# Substitutions in a minibinder against a HicB-like antitoxin

Target, a bacterial HicB-like antitoxin domain-containing protein: MRYTVVFSRCRDRGYQAYFPAFPEITVWYPTERQCRTAAPAALAVHLEGLRALGEPVPDDVEVVQSHVSVPV

Starting design, an 86-residue minibinder: SETEIEELKKKARKLFRKAQKRFKKLAKRDPRNAYRVDMVSLLLRRIMKAGDDLETLEKYFKVFETIVKKLLKEADEEEEEEEEEQ

The two are predicted to dock like this:
Amino acid sequence: MRYTVVFSRCRDRGYQAYFPAFPEITVWYPTERQCRTAAPAALAVHLEGLRALGEPVPDDVEVVQSHVSVPV
Amino acid sequence: SETEIEELKKKARKLFRKAQKRFKKLAKRDPRNAYRVDMVSLLLRRIMKAGDDLETLEKYFKVFETIVKKLLKEADEEEEEEEEEQ
Repeated sequence: MRYTVVFSRCRDRGYQAYFPAFPEITVWYPTERQCRTAAPAALAVHLEGLRALGEPVPDDVEVVQSHVSVPV
Repeated sequence: SETEIEELKKKARKLFRKAQKRFKKLAKRDPRNAYRVDMVSLLLRRIMKAGDDLETLEKYFKVFETIVKKLLKEADEEEEEEEEEQ
């Protein structure tokens, strides 16, 4: 099963990954490579817990990226 | 009973503190352990939200204990491999 992950660069802290379908998960790492490696491991642990507890596993939540401009 | 519930919550907190101490120490040396800190915290939160239903709490604790021990074992194996390579 596939889930959407979003990686964000945090200017002073490295990279954050979050899963729209699992907002309770947040991982943070100094480098993008570390974050990309850790995200699937974190999700796997979370899914193992949900399945073992018999709790619902949500469907994926798709992300559409865009930009907006605001006056300063 | 309330006594059994409190004893189980106490056991969960004890295991949680042991695991977090270990994972936080390791995360300072190897960032791969950082997700383990977050996931163990999330699992404990689920136990504490189970309320006062002993049957549910026992089920949640067993899952928590299994996953935490698995993560601790994986972390120890990774550390042993690094030491052998030196």

The target site combined a helix running past Gln34, Ala42, Val45, Glu48 and Leu53, a strand bearing Tyr29, and loops carrying Glu24, Ile25 and Glu55. The binder met it with its second and third helices. All structures and binding outcomes described here were computed, and none was measured experimentally. Each variant was made from the best design so far and compared with it, and substitutions always refer to the binder.

## D38F/Y60F

Against the target, the D38F/Y60F form was predicted to perform far worse than the starting design. In helix 2, Asp38 had only grazed target Thr26 and Val27, while in helix 3, Tyr60 had rested on target Leu53 and hydrogen-bonded to target Glu55. Both positions became wholly nonpolar. No reliable binding arrangement emerged, and the loss could not be apportioned between them.

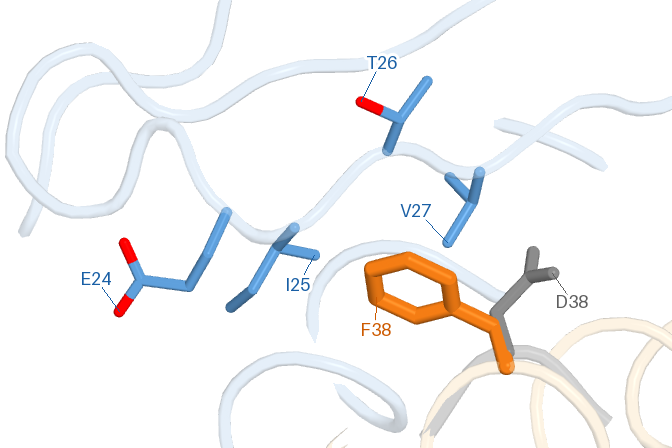
D38F, laid onto the earlier design's pose, is shown with target Glu24, Ile25, Thr26 and Val27 (old side chain gray, new side chain orange, target residues blue). Dashes in these pictures mark polar contacts in a single prediction; only those that persist from model to model count as bonds in the text.

## Y60F

With Y60F alone, predicted affinity went down. The substitution removed the hydroxyl that had bonded to target Glu55. A ring with no polar group may have been a poor neighbor for that carboxylate, although the modelled complex was too uncertain to show new contacts.

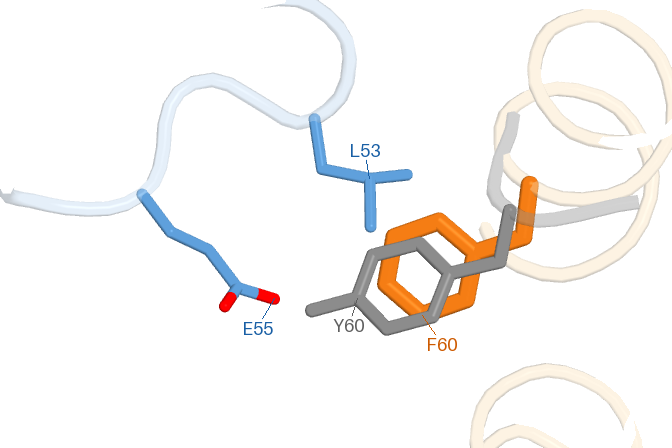
Y60F is shown with target Leu53 and Glu55.

## D38Y

The D38Y form was predicted to grip the target far less tightly, and its placement was uncertain. Asp38 had hardly touched target Thr26 and Val27, so lost contacts explained little. The ring may have been too large for the space, or the aspartate may have mattered indirectly.

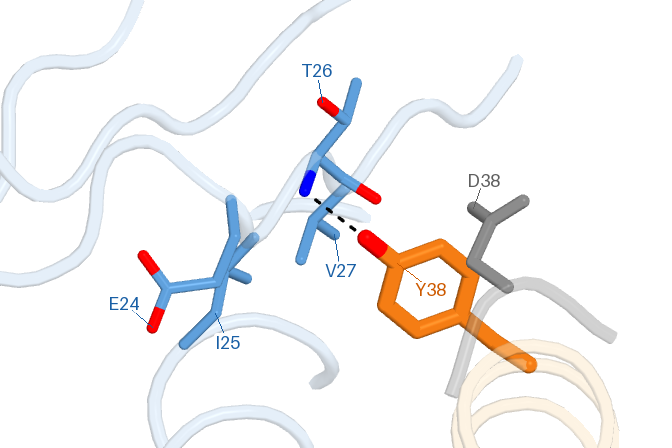
D38Y is shown with target Glu24, Ile25, Thr26 and Val27.

## P31M/D38Q

Relative to the starting design, P31M/D38Q seemed in the model to strongly disfavor complex formation. Pro31, in helix 2, had lain against target Tyr29, Pro30 and Gln34, with a backbone hydrogen bond to that tyrosine. Methionine traded its rigidity for flexibility, and glutamine removed the charge at position 38. With no dependable model of the complex, either could have been responsible.

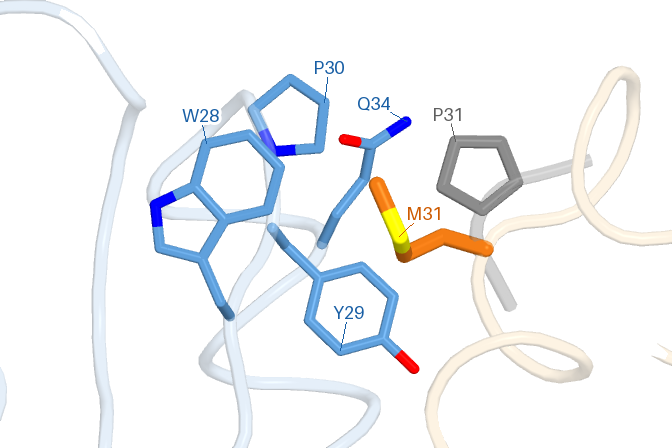
P31M, laid onto the earlier design's pose, is shown with target Trp28, Tyr29, Pro30 and Gln34.

## F23L/K70R

Swapping in F23L/K70R left the binder a stronger predicted partner for the target. Position 23, in helix 1, made no lasting target contact with either side chain. In helix 3, Arg70 kept the salt bridge that Lys70 had formed with target Glu48, while binder Pro31 lost touch with target Pro30. Arginine can engage a carboxylate through several hydrogen bonds, which may have helped, but neither substitution was tested alone. Both were carried forward.

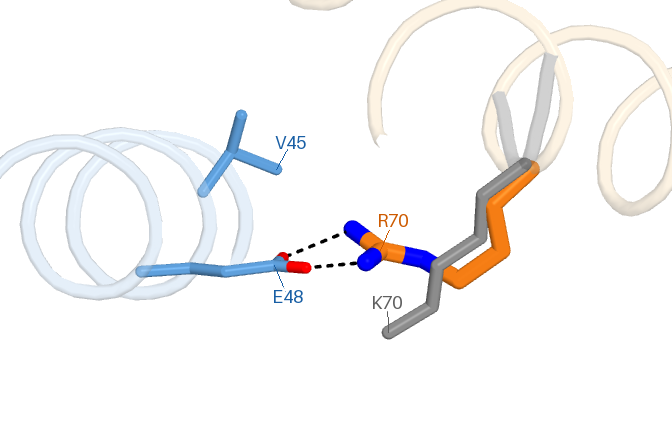
K70R is shown with target Val45 and Glu48.

## E7A/Y35W

The E7A/Y35W form performed worse in the prediction than the best design so far. Position 7, in helix 1, stayed clear of the target. Tyr35, in helix 2, had covered target Ala41 and Ala42 and made a backbone hydrogen bond to target Tyr29. Trp35 preserved these interactions and also packed against target Tyr29, Ala38 and Val45. However, binder Pro31 lost its hold on target Tyr29, and binder Met39 left target Ile25, so the larger ring may have gained contacts at its neighbors' expense.

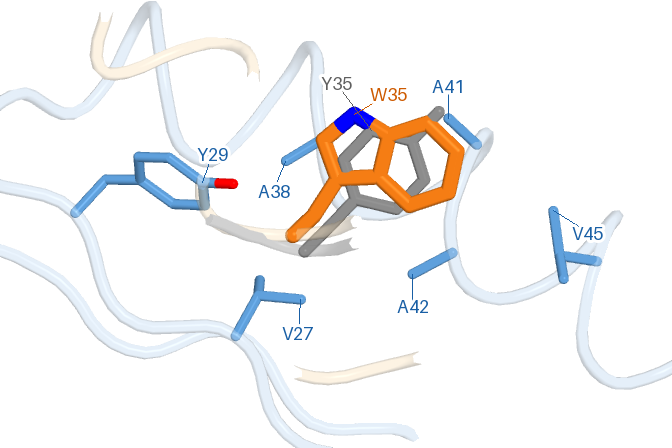
Y35W is shown with target Val27, Tyr29, Ala38, Ala41, Ala42 and Val45.

## A34G/Y60F

For A34G/Y60F, the computed affinity fell. In helix 2, Gly34 replaced the packing of Ala34 on target Tyr29 with a backbone hydrogen bond. Phe60 still lay on target Leu53 but could not bond to target Glu55, and binder Leu42 shifted from target His46 to Ile25. Glycine tends to loosen helices, but since Y60F had been unfavorable alone, A34G was not necessarily to blame.

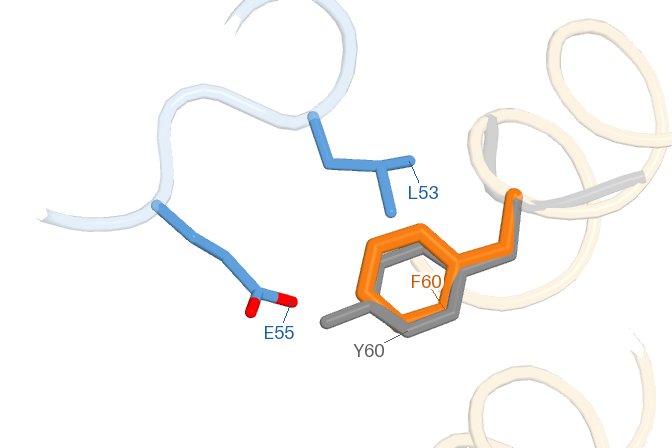
Y60F is shown with target Leu53 and Glu55.

## P31E/L42M

The P31E/L42M binder was expected to hold the target less tightly. Glu31 packed against and hydrogen-bonded to target Gln34, giving up the contacts of Pro31 with target Tyr29. Farther along helix 2, Met42 kept the contact of Leu42 with target His46 but exchanged target Glu24 for Ile25. Binder Arg46 also lost its salt bridge to target Glu55. The new contacts apparently did not make up for these losses.

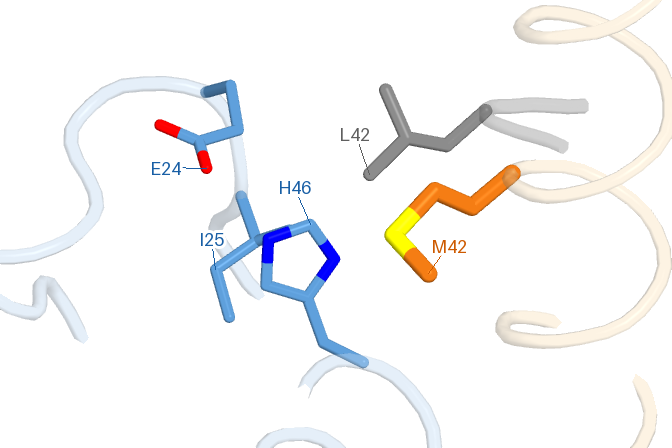
L42M is shown with target Glu24, Ile25 and His46.

## K11A/R32L

Compared with the best design so far, K11A/R32L appeared to favor the modelled complex. Position 11, in helix 1, lay off the interface. In helix 2, Arg32 had offered only a backbone hydrogen bond to target Tyr29. Leu32 retained it and added packing on target Tyr29, Gln34 and Thr37, although binder Pro31 lost its contacts with that tyrosine. A compact nonpolar side chain plausibly suited this uncharged patch, but a contribution from K11A could not be excluded. Both were kept.

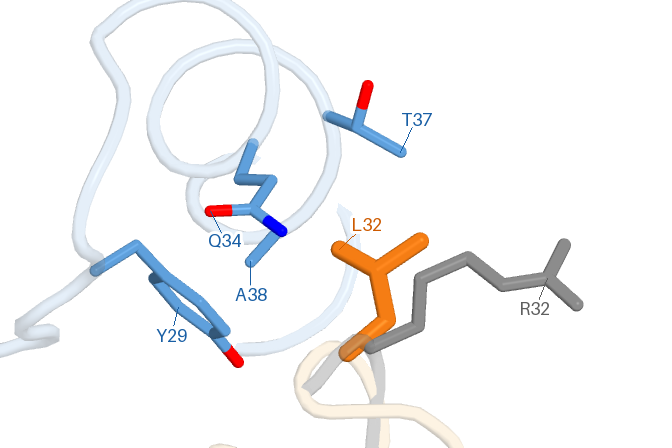
R32L is shown with target Tyr29, Gln34, Thr37 and Ala38.

## L32E/A34G

Introducing L32E/A34G produced a much weaker predicted binder. Glu32 still reached target Gln34 and Thr37 but lost both the packing and the backbone hydrogen bond that Leu32 had made with target Tyr29. Gly34, lacking the methyl group of alanine, scarcely met that ring. The two changes together largely released this target tyrosine, which probably explained the decline.

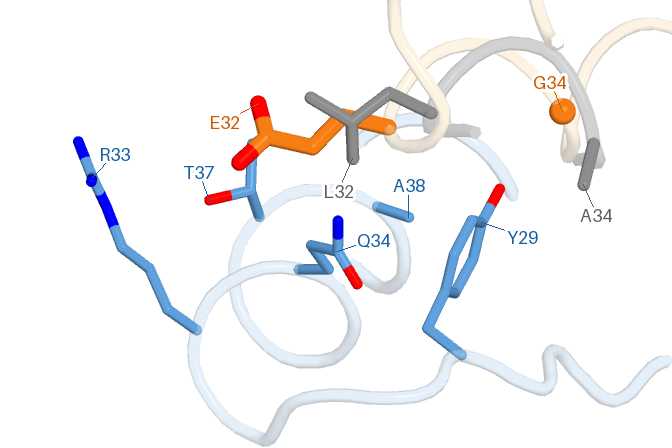
L32E and A34G are shown with target Tyr29, Arg33, Gln34, Thr37 and Ala38.

## D38S/R70E

Against the target, D38S/R70E was computed to fare far worse than the best design so far, and it yielded no trustworthy arrangement. Asp38 had only brushed target Thr26, whereas Arg70 had been paired with target Glu48. Glutamate at position 70 would oppose that acid with a like charge. Repulsion was a plausible cause, but the loss of Asp38 may also have mattered.

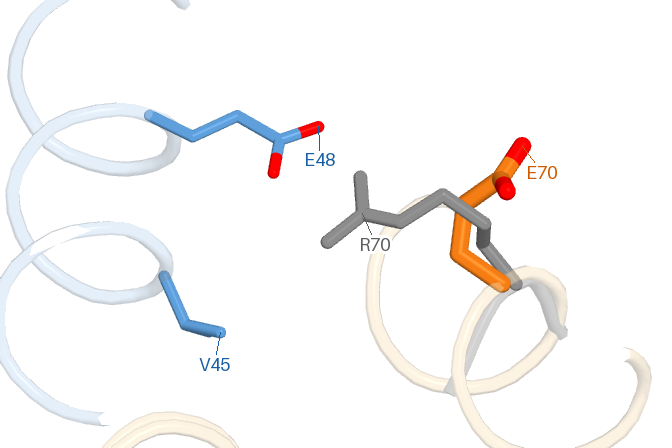
R70E, laid onto the earlier design's pose, is shown with target Val45 and Glu48.

## Y60N

With Y60N, predicted affinity rose. Asn60 remained against target Leu53 without the hydrogen bond that Tyr60 had made to target Glu55, so that bond was dispensable. Binder Arg46 gained packing on target Leu50 and Leu53 and a salt bridge to target Glu24, while binder Lys59 let go of target Leu53. The smaller polar side chain may have given Arg46 room to settle against the end of the target helix. Y60N was carried forward.

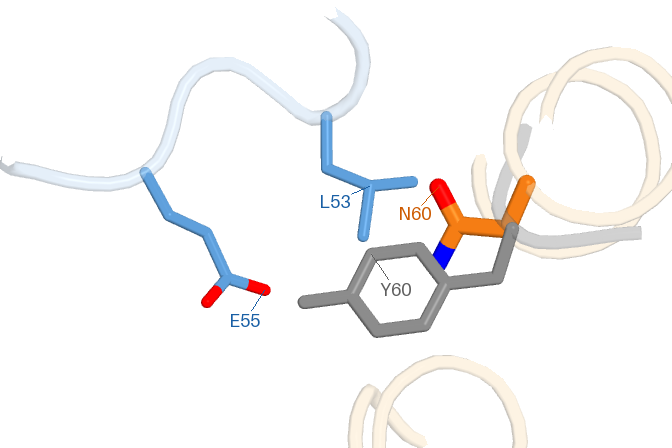
Y60N is shown with target Leu53 and Glu55.

## A27V/P31Y

The A27V/P31Y form gripped the target more tightly in the prediction. Position 27, in helix 1, had no stable target contact before or after. Pro31 by now barely reached target Tyr29 and Gln34, whereas Tyr31 packed on target Tyr29 and Pro30, and binder Leu32 extended its contact to target Ala38. Aromatic rings pack well against both tyrosine and proline, making P31Y the likelier contributor, though it was not isolated. Both substitutions were retained.

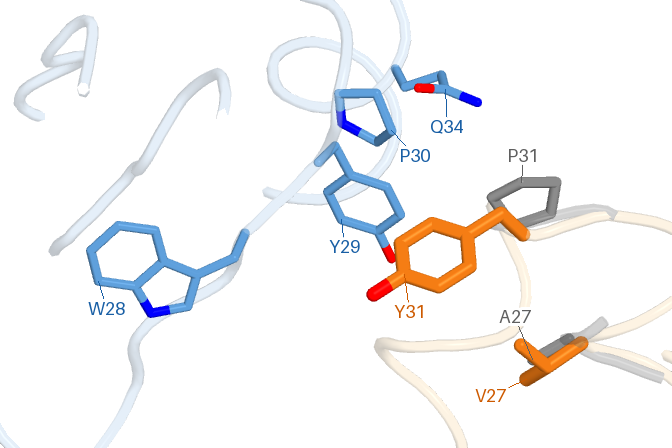
P31Y and A27V are shown with target Trp28, Tyr29, Pro30 and Gln34.

## Y35W/A50K

Relative to the best design so far, Y35W/A50K was predicted to strongly disfavor complex formation. Trp35 gained packing on target Tyr29 and Val45 but lost target Ala38 and the backbone hydrogen bond to the tyrosine. Binder Leu32 left target Thr37 and Ala38, and binder Ala34 left target Tyr29.

In helix 2, Ala50 had made no steady contact. Lys50 formed a salt bridge with target Glu55, packed on target Leu53 and bonded to its backbone, and binder Leu43 also reached that leucine. These additions apparently failed to offset the disruption around Trp35.

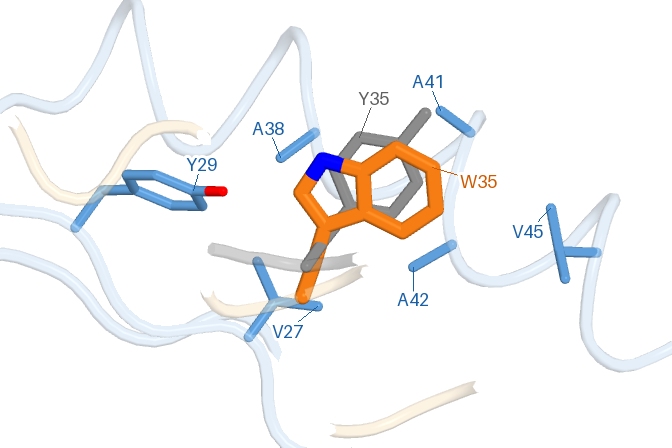
Y35W is shown with target Val27, Tyr29, Ala38, Ala41, Ala42 and Val45.

## L15M/Y35W

Swapping in L15M/Y35W left a far weaker binder, according to the model. Position 15, in helix 1, remained away from the target. Trp35 kept every contact of Tyr35 and added packing on target Tyr29 and Val45, so the contacts did not explain the result. Tryptophan had now accompanied a decline with three different partner substitutions, suggesting that it suited this position poorly.

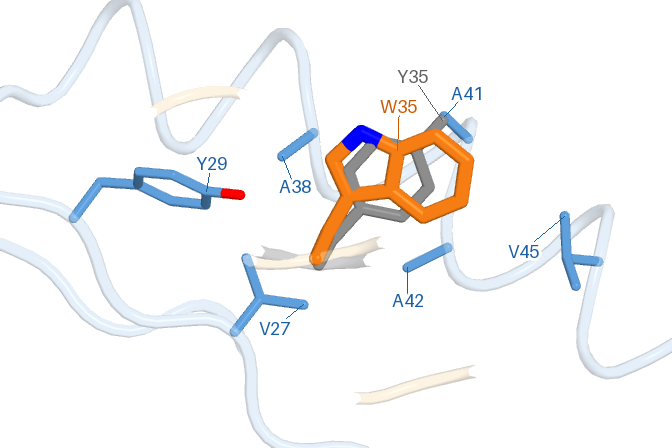
Y35W is shown with target Val27, Tyr29, Ala38, Ala41, Ala42 and Val45.

## N60F

The N60F form was predicted to perform worse against the target than the best design so far. Like Asn60, Phe60 lay on target Leu53, but Ile47 of binder helix 2 lost its own contact with that leucine. The ring may have crowded its neighbor while placing a nonpolar surface near target Glu55.

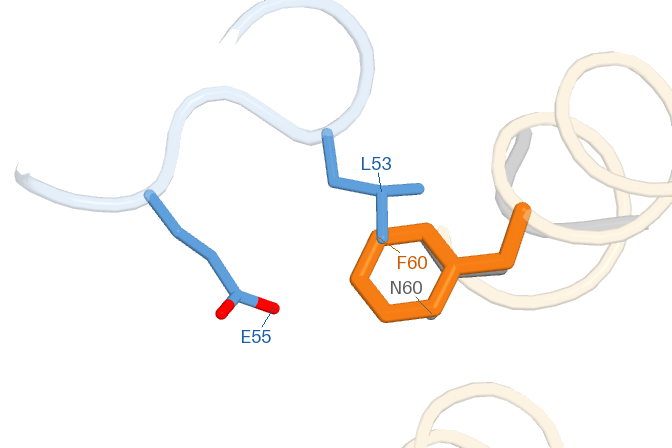
N60F is shown with target Leu53 and Glu55.

## N33Q/N60F

For N33Q/N60F, modelled affinity dropped. Position 33, in helix 2, did not steadily engage the target as asparagine or glutamine. Phe60 again rested on target Leu53, and binder Ile47 again lost that contact. The result resembled N60F alone, with no sign that N33Q compensated.

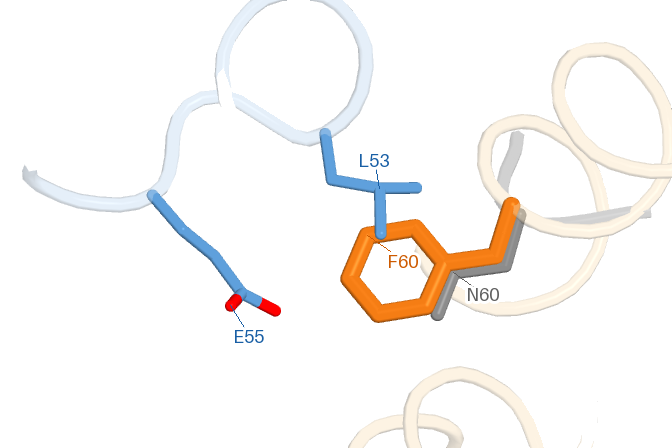
N60F is shown with target Leu53 and Glu55.

## M39E/N60F

The M39E/N60F form was expected to hold the target far less tightly, and it could not be placed with confidence. Met39, in helix 2, had nestled among target Ile25, Ala42 and Val45, a nonpolar patch where burying a carboxylate would be costly. Because the decline exceeded that of N60F alone, Glu39 probably added a penalty of its own.

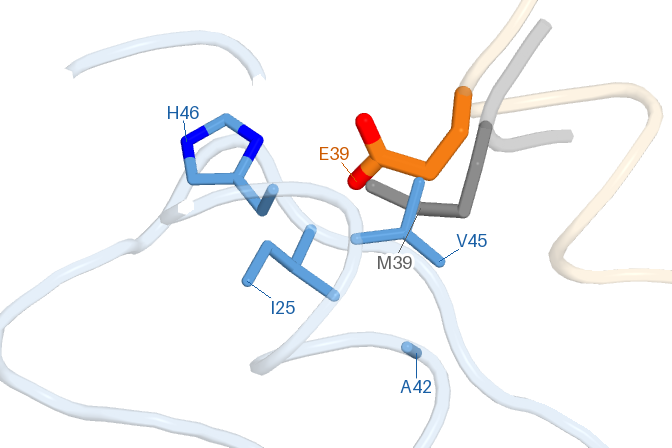
M39E is shown with target Ile25, Ala42, Val45 and His46.

## Final design

The best design overall carried K11A/F23L/A27V/P31Y/R32L/Y60N/K70R. It was predicted to bind far better than the starting design, with a confidently modelled interface.

Final sequence: SETEIEELKKAARKLFRKAQKRLKKLVKRDYLNAYRVDMVSLLLRRIMKAGDDLETLEKNFKVFETIVKRLLKEADEEEEEEEEEQ

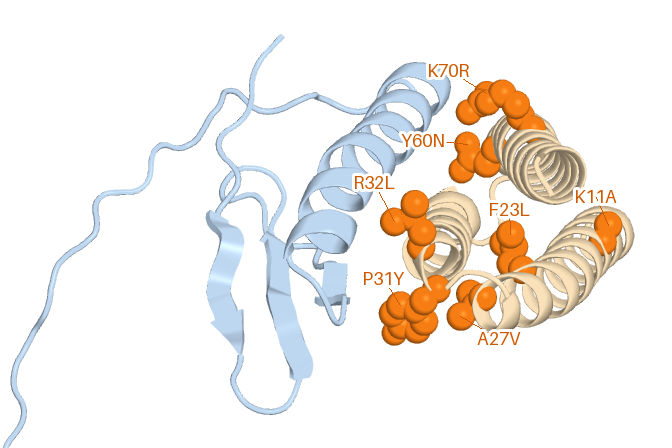
The whole final complex is shown with the target in pale blue, the binder in pale orange and the side chains that differ from the start as orange spheres.

## What the target wants from a binder

The predictions favored close packing around target Tyr29, supplied by an aromatic residue at binder position 31, leucine at 32 and alanine at 34, with backbone hydrogen bonds from positions 32 and 35. Along the target helix, they favored tyrosine at binder position 35 over target Ala38, Ala41 and Ala42, and a nonpolar residue at 39 against target Ile25, Ala42 and Val45. Binder Leu42, Ile47, Val63, Ile67 and Leu71 completed this packing, although most were never varied.

The favored design met the target's acids with positive charge, pairing binder Arg70 with target Glu48 and binder Arg46 with target Glu55. At binder position 60, beside target Leu53, small polar asparagine was preferred to tyrosine, and both to phenylalanine.

The predictions argued against phenylalanine at binder position 60, tryptophan at 35 and replacing Asp38, despite its slight contact. They also disfavored variants with glutamate at 31, 32, 39 or 70 or glycine at 34, though each of these came with a second substitution. Added contacts did not guarantee better predicted binding, particularly when neighboring residues lost theirs.